# Side-chain swaps in a minibinder against an Arcobacteraceae RNA-binding protein

The target is an RNA-binding protein from Arcobacteraceae, possibly a single domain of it.

Target sequence: MIKNFIESYVKLIASNPDSIPVSEKQIDDTFIEVTISADTHDVGKLIGKNGNMINALKTMANGCKAKDGVSYKIQVVAN

Starting binder: MPSEKEKIIRKFFEEIAEKAGGKGKKPLIAFFERTIELSEKKFEEALKLLSEFEGIDFKGVSKKELKKVIKELKQ

In silico complex, binder last:
Amino acid sequence: MIKNFIESYVKLIASNPDSIPVSEKQIDDTFIEVTISADTHDVGKLIGKNGNMINALKTMANGCKAKDGVSYKIQVVAN
Amino acid sequence: MPSEKEKIIRKFFEEIAEKAGGKGKKPLIAFFERTIELSEKKFEEALKLLSEFEGIDFKGVSKKELKKVIKELKQ
């Protein structure tokens, strides 16, 4: 599942990996949202310079696992 | 001559970039550049996760090989 990969990978780059729950929620037939919750000091790492890390995760989800007509959005929220 | 590991990396970049509508190359480079910054132990774990996720064998790919492919893709 995409959320398992994202969770495991972001725990490798985070300072506080025990506080990074990841969930996914199908919003409708065409859209799945993945939410990464992280400490405020890890949020910046997960977004990356100019959004390059969160865009990379989005690309992995949409290039590797997206089906026709279904796309992933990934958001990071502070916890 | 590209090694077998370099060919695997290139094929992966091409497949993901194509599936992402041709705009996947730059974010994918950023993903691997961040992965290279990990410690050697964490780098190996990240490649294991990616192999399990994609079903492609990235096991044994070195940072040197990955840096070489990234440099060539940026040209």

All structures and binding effects here are predicted by computer, not measured in a laboratory.

1. Are the binder swaps A to H at position 30 and A to M at position 46 bad news for binding? Result: Yes, predicted binding suffers against the parent, the best design so far. H30 adds target M53, and M46 reaches beyond target Y9 to F5 and L12. However, binder P27, F31 and R34 lose contacts, suggesting that the added bulk displaces helix 2.

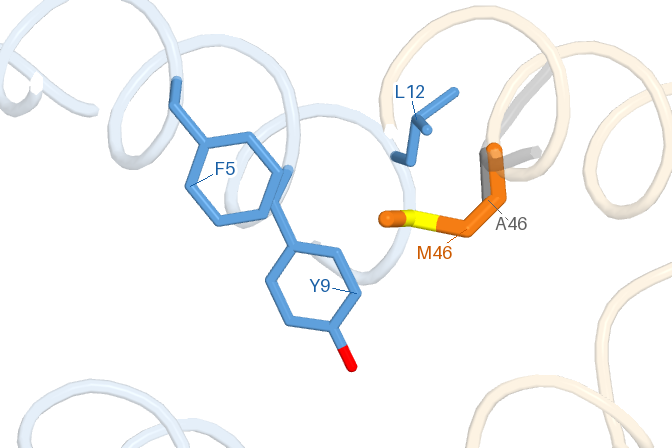
A to M at position 46, with the old side chain gray, the new one orange, and target F5, Y9 and L12 blue. Each close-up shows one of several predicted models, with close polar atoms joined by dashes; the description keeps to bonds found in a majority of the models.

2. Do P to Y at position 27 and L to E at position 50 reduce affinity? Result: No, predicted affinity seems steady, and the parent stays. Y27 trades target T59 for N52, N55 and A56, while E50, despite its charge, still lies against target F5.

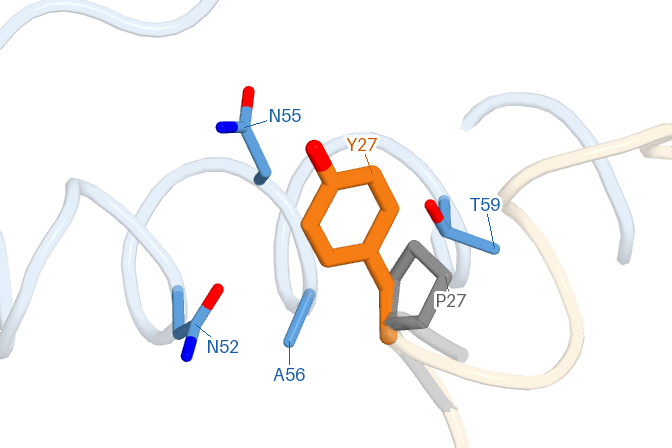
P to Y at position 27, beside target N52, N55, A56 and T59.

3. Should a variant with E to K at position 15 and F to L at position 31 bind worse than the parent? Result: No, it is expected to bind about equally and is not kept. Position 15 makes no lasting target contact. L31 keeps target Y9 and A56, exchanges F5 for M53, and gains a backbone hydrogen bond to Y9, so a ring seems dispensable here.

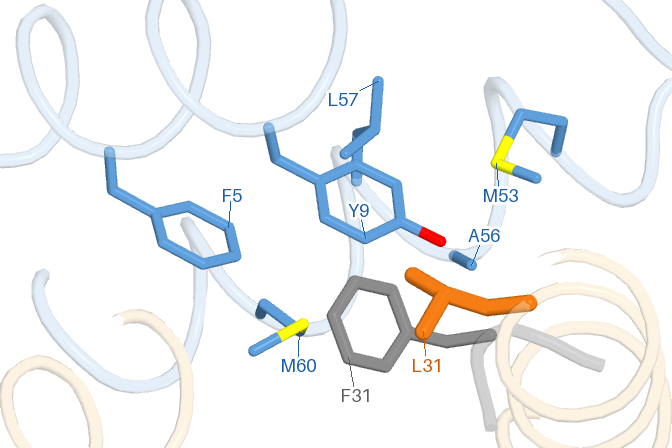
F to L at position 31, beside target F5, Y9, M53 and A56.

4. In the model, do L to K at position 50 and F to V at position 53 tighten or loosen the complex? Result: They loosen it greatly, leaving no reliable bound arrangement. In the parent, both helix 3 residues touch target F5, and F53 also covers target I2, M60, C64 and K65. Shrinking that cover while adding a charge nearby probably disrupts a largely hydrophobic patch.

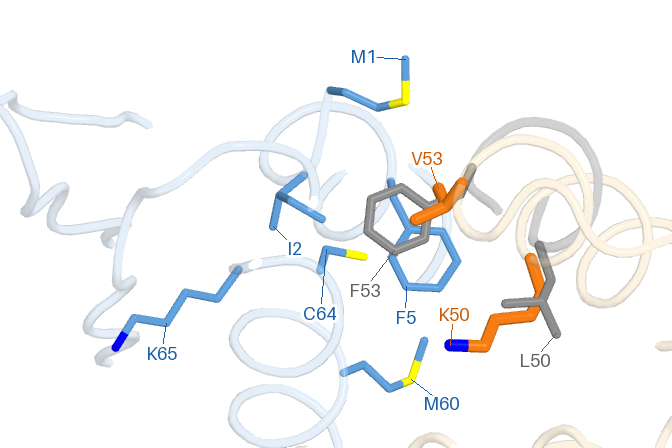
F to V at position 53 and L to K at position 50, beside target I2, F5, M60 and C64.

5. Are E to K at position 18 and P to N at position 27 bad news for binding? Result: No, the prediction is neutral, and the parent stays. N27 hydrogen-bonds to target T59 and adds N55 and A56, but losses elsewhere, including binder K42's hydrogen bond, may offset this. Position 18 has no steady partner.

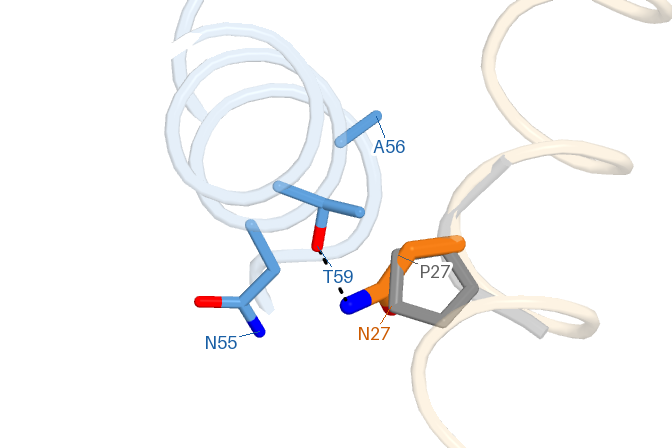
P to N at position 27, beside target N55, A56 and T59.

6. Do P to D at position 27 and F to L at position 53 reduce affinity? Result: No, predicted affinity increases, and both swaps enter the parent. D27 hydrogen-bonds to target T59 and touches N55 and A56. L53 keeps hydrophobic contact with target I2, F5 and C64 but releases M60 and K65. Asparagine made the same contacts as D27 without a gain, so the leucine or the new charge may be responsible.

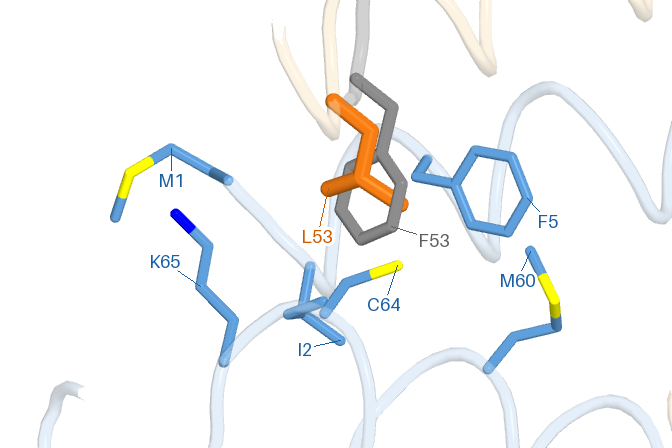
F to L at position 53, beside target I2, F5, M60, C64 and K65.

7. Should a variant with D to N at position 27, L to F at position 28, L to S at position 38 and K to L at position 42 bind worse? Result: Yes, far worse in the prediction, which cannot place the binder confidently. The parent's L38 covers target L12 and I13, and its K42 hydrogen-bonds to the L12 backbone. Serine offers little cover, leucine's side chain cannot make that bond, and F28 may crowd target M60; any could contribute.

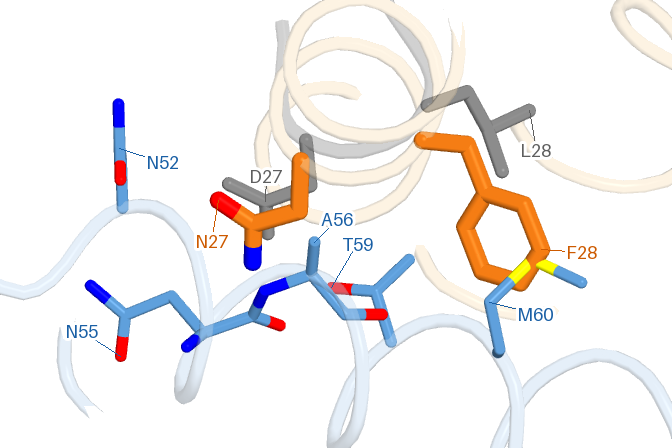
D to N at position 27 and L to F at position 28, laid onto the parent's pose beside target N55, A56, T59 and M60.

8. In the model, do A to R at position 46 and L to F at position 53 tighten or loosen the complex? Result: They loosen it sharply, and no dependable pose emerges. The starting binder accommodates F53, so suspicion falls on R46, which puts a long, charged side chain where alanine sits against target Y9.

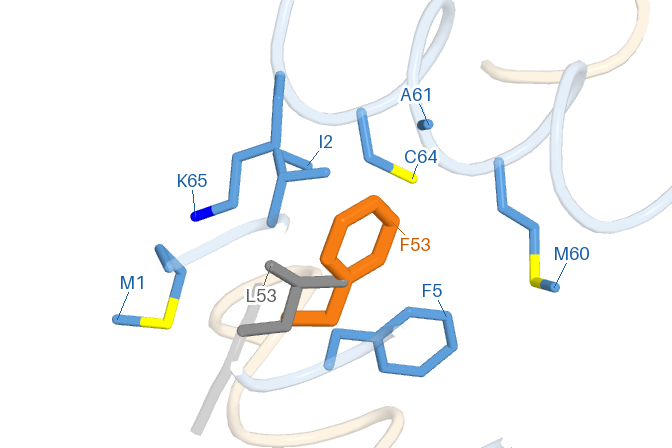
L to F at position 53, beside target I2, F5, M60 and C64.

9. Are G to A at position 24, F to M at position 31, E to K at position 45 and E to T at position 54 bad news? Result: No, good news: predicted binding rises, and all four enter the parent. Flexible M31 lies among target Y9, M53, A56 and M60, perhaps fitting better than the rigid ring. A24 still grazes target T59 and may steady helix 2, K45 retains target L12, and T54 eases away from target C64. No swap earns sole credit.

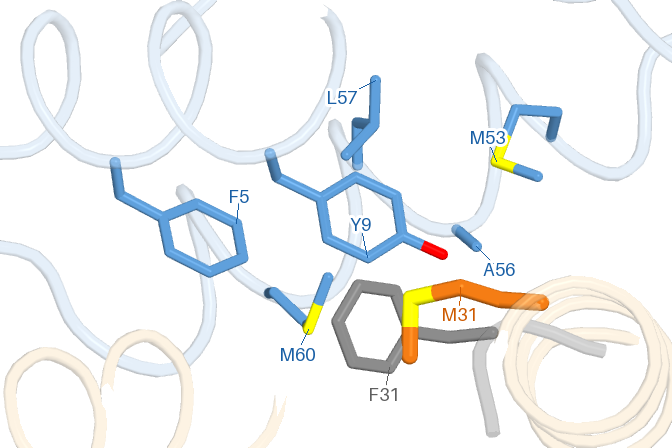
F to M at position 31, beside target F5, Y9, M53, A56 and M60.

10. Do E to S at position 15 and L to V at position 28 reduce affinity? Result: No, computed affinity increases, making this the parent. V28 touches target A56, T59 and M60 just as leucine does, S15 has no steady partner, and binder I16 and L50 lose target M60. These contacts do not explain the gain.

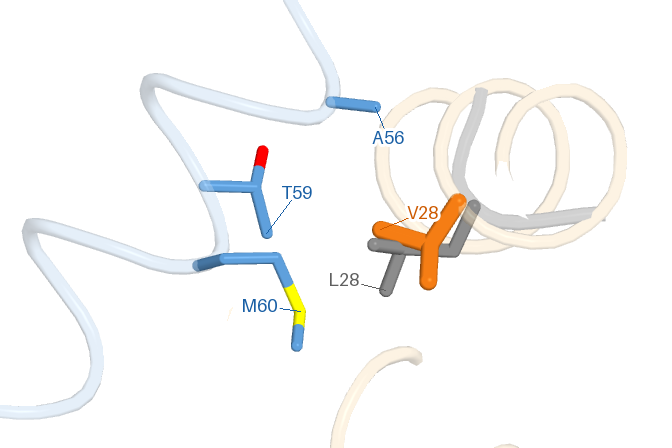
L to V at position 28, beside target A56, T59 and M60.

11. Should a variant with A to F at position 20 and S to T at position 62 bind worse? Result: No, it is predicted to roughly match the parent, which stays. On helix 1, alanine only brushes target T59, whereas F20 rests on T59 and G63, without evident benefit. Binder T62, in a loop, makes no lasting contact.

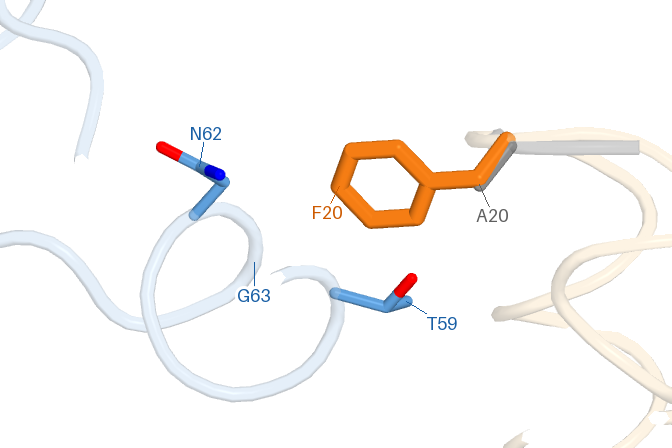
A to F at position 20, beside target T59, N62 and G63.

12. In the model, do A to F at position 20 and R to V at position 34 tighten or loosen the complex? Result: Neither appreciably, so the parent stays. F20 again meets target T59 and G63. V34 retains target I13 and M53 but lacks arginine's hydrogen bond to the I13 backbone, suggesting that this bond is dispensable.

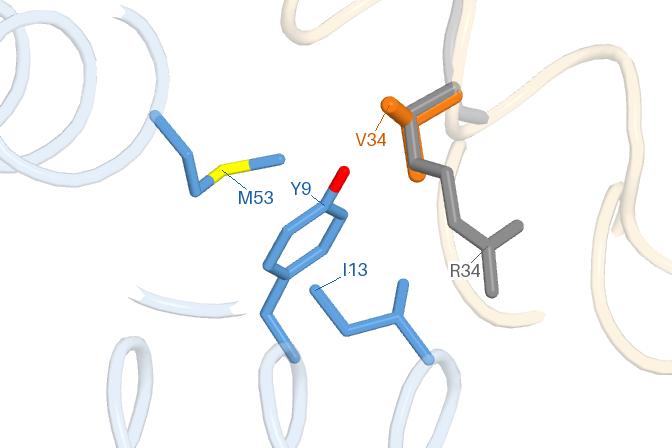
R to V at position 34, beside target Y9, I13 and M53.

13. Are A to F at position 20 and E to K at position 37 bad news for binding? Result: No, the predicted news is neutral, and neither is kept. F20 now reaches target N62 too, while position 37 has no steady partner with either charge. Extra contact at this edge appears to add little.

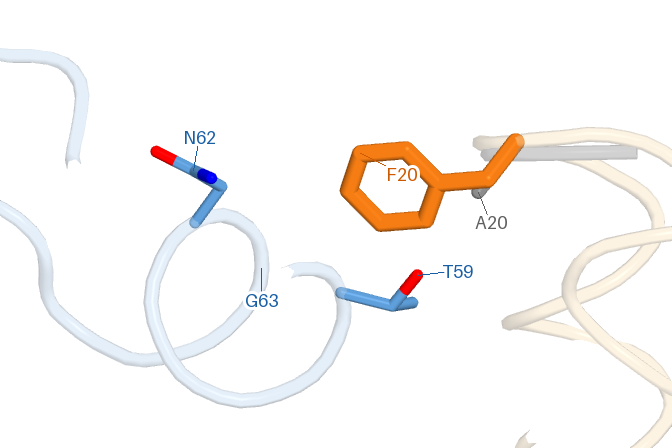
A to F at position 20, beside target T59, N62 and G63.

14. Do V to Y at position 28 and L to M at position 49 reduce affinity? Result: Yes, predicted affinity falls steeply. Y28 adds a hydrogen bond to the target's M60 backbone and M49 adds target L12, yet binder F12 loses M60. The bulky tyrosine may disturb packing there, though the contacts hardly explain so large a drop.

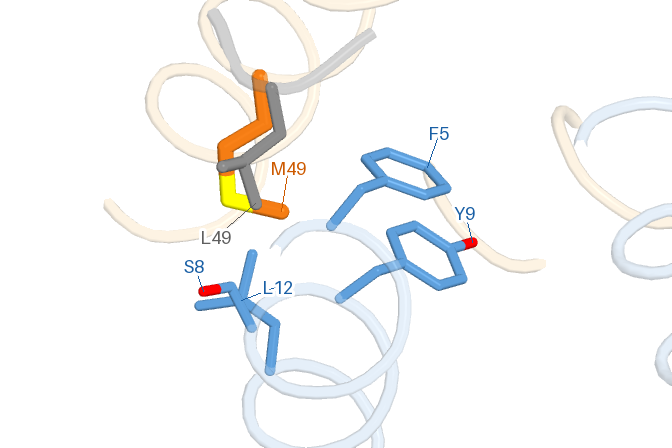
L to M at position 49, beside target F5, S8, Y9 and L12.

15. Should a variant with A to L at position 24 and T to L at position 35 bind worse? Result: Yes, it is expected to bind far worse than the parent. L24 still only skims target T59, but L35 forfeits threonine's hydrogen bond to target Y9. Binder M31 and R34 also lose hydrogen bonds, so the small hydroxyl-bearing residue probably helps seat helix 2.

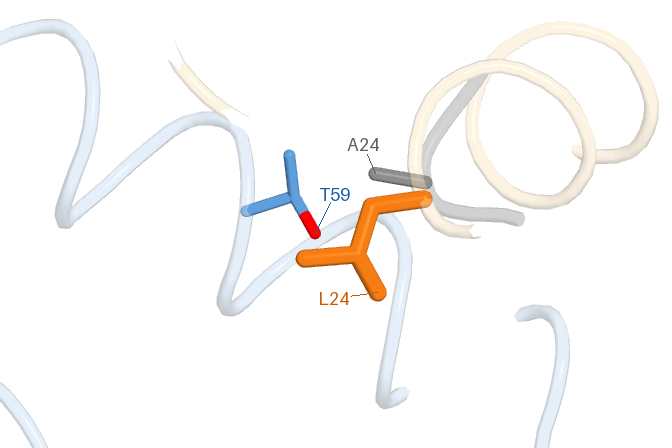
A to L at position 24, beside target T59.

16. In the model, do L to K at position 38 and L to H at position 50 tighten or loosen the complex? Result: They loosen it severely, leaving the binder's placement uncertain. Polar side chains replace the leucines covering target L12, I13 and F5. Position 50 tolerates glutamate in trial 2, so losing L38 may matter more, although neither swap is tested alone.

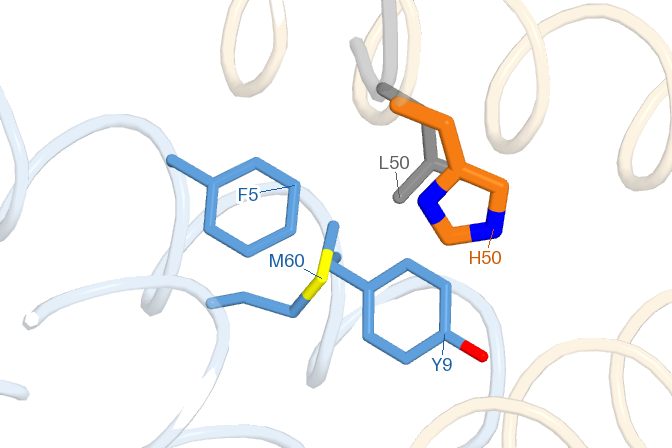
L to H at position 50, laid onto the parent's pose beside target F5, Y9 and M60.

17. Are M to Q at position 31 and L to F at position 53 bad news for binding? Result: Yes, predicted binding suffers. Q31 loses target F5, M60 and the backbone hydrogen bond to Y9, plausibly because an amide suits this greasy pocket poorly. F53 gains target I2, A61 and K65 but loses C64, and may share the blame.

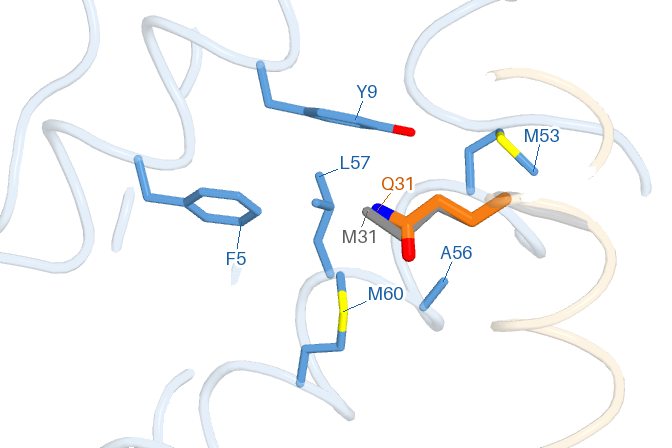
M to Q at position 31, beside target F5, Y9, M53, A56 and M60.

The best design comes from trial 10, carries the swaps of trials 6, 9 and 10, and is predicted to bind far better than the start, with a confidently modelled interface.

Final binder: MPSEKEKIIRKFFESIAEKAGGKAKKDVIAMFERTIELSEKKFEKALKLLSELTGIDFKGVSKKELKKVIKELKQ

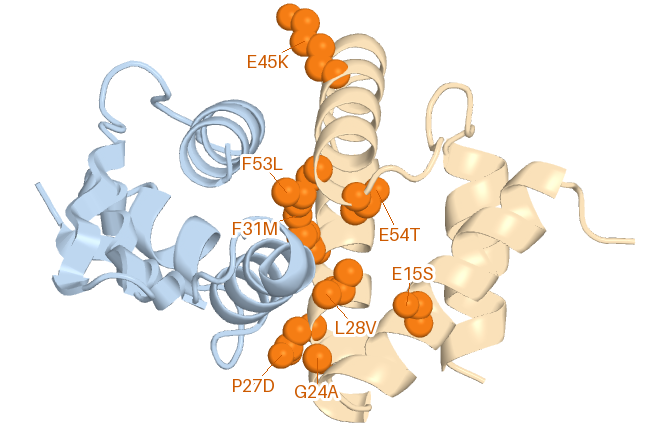
The final complex, with the target pale blue, the binder pale orange, and side chains that differ from the start as orange spheres.

The predictions favor hydrophobic cover over the target's helical face: binder M31, L49, L50 and L53 around target F5, binder F12 and V28 on target M60, and binder L38 over target L12 and I13. They favor compact side chains at binder positions 28 and 46, and leucine at 53. Polar groups fit where they have partners, with binder T35 hydrogen-bonding to target Y9 and binder D27 beside target N52 and N55.

Because the swaps come in groups, the cautions are inferences: avoid bulk at binder positions 28 and 46, polar residues at 31 and 38, lysine or histidine at 50, and loss of the hydroxyl at 35. Added contact alone, as at position 20, need not improve predicted binding.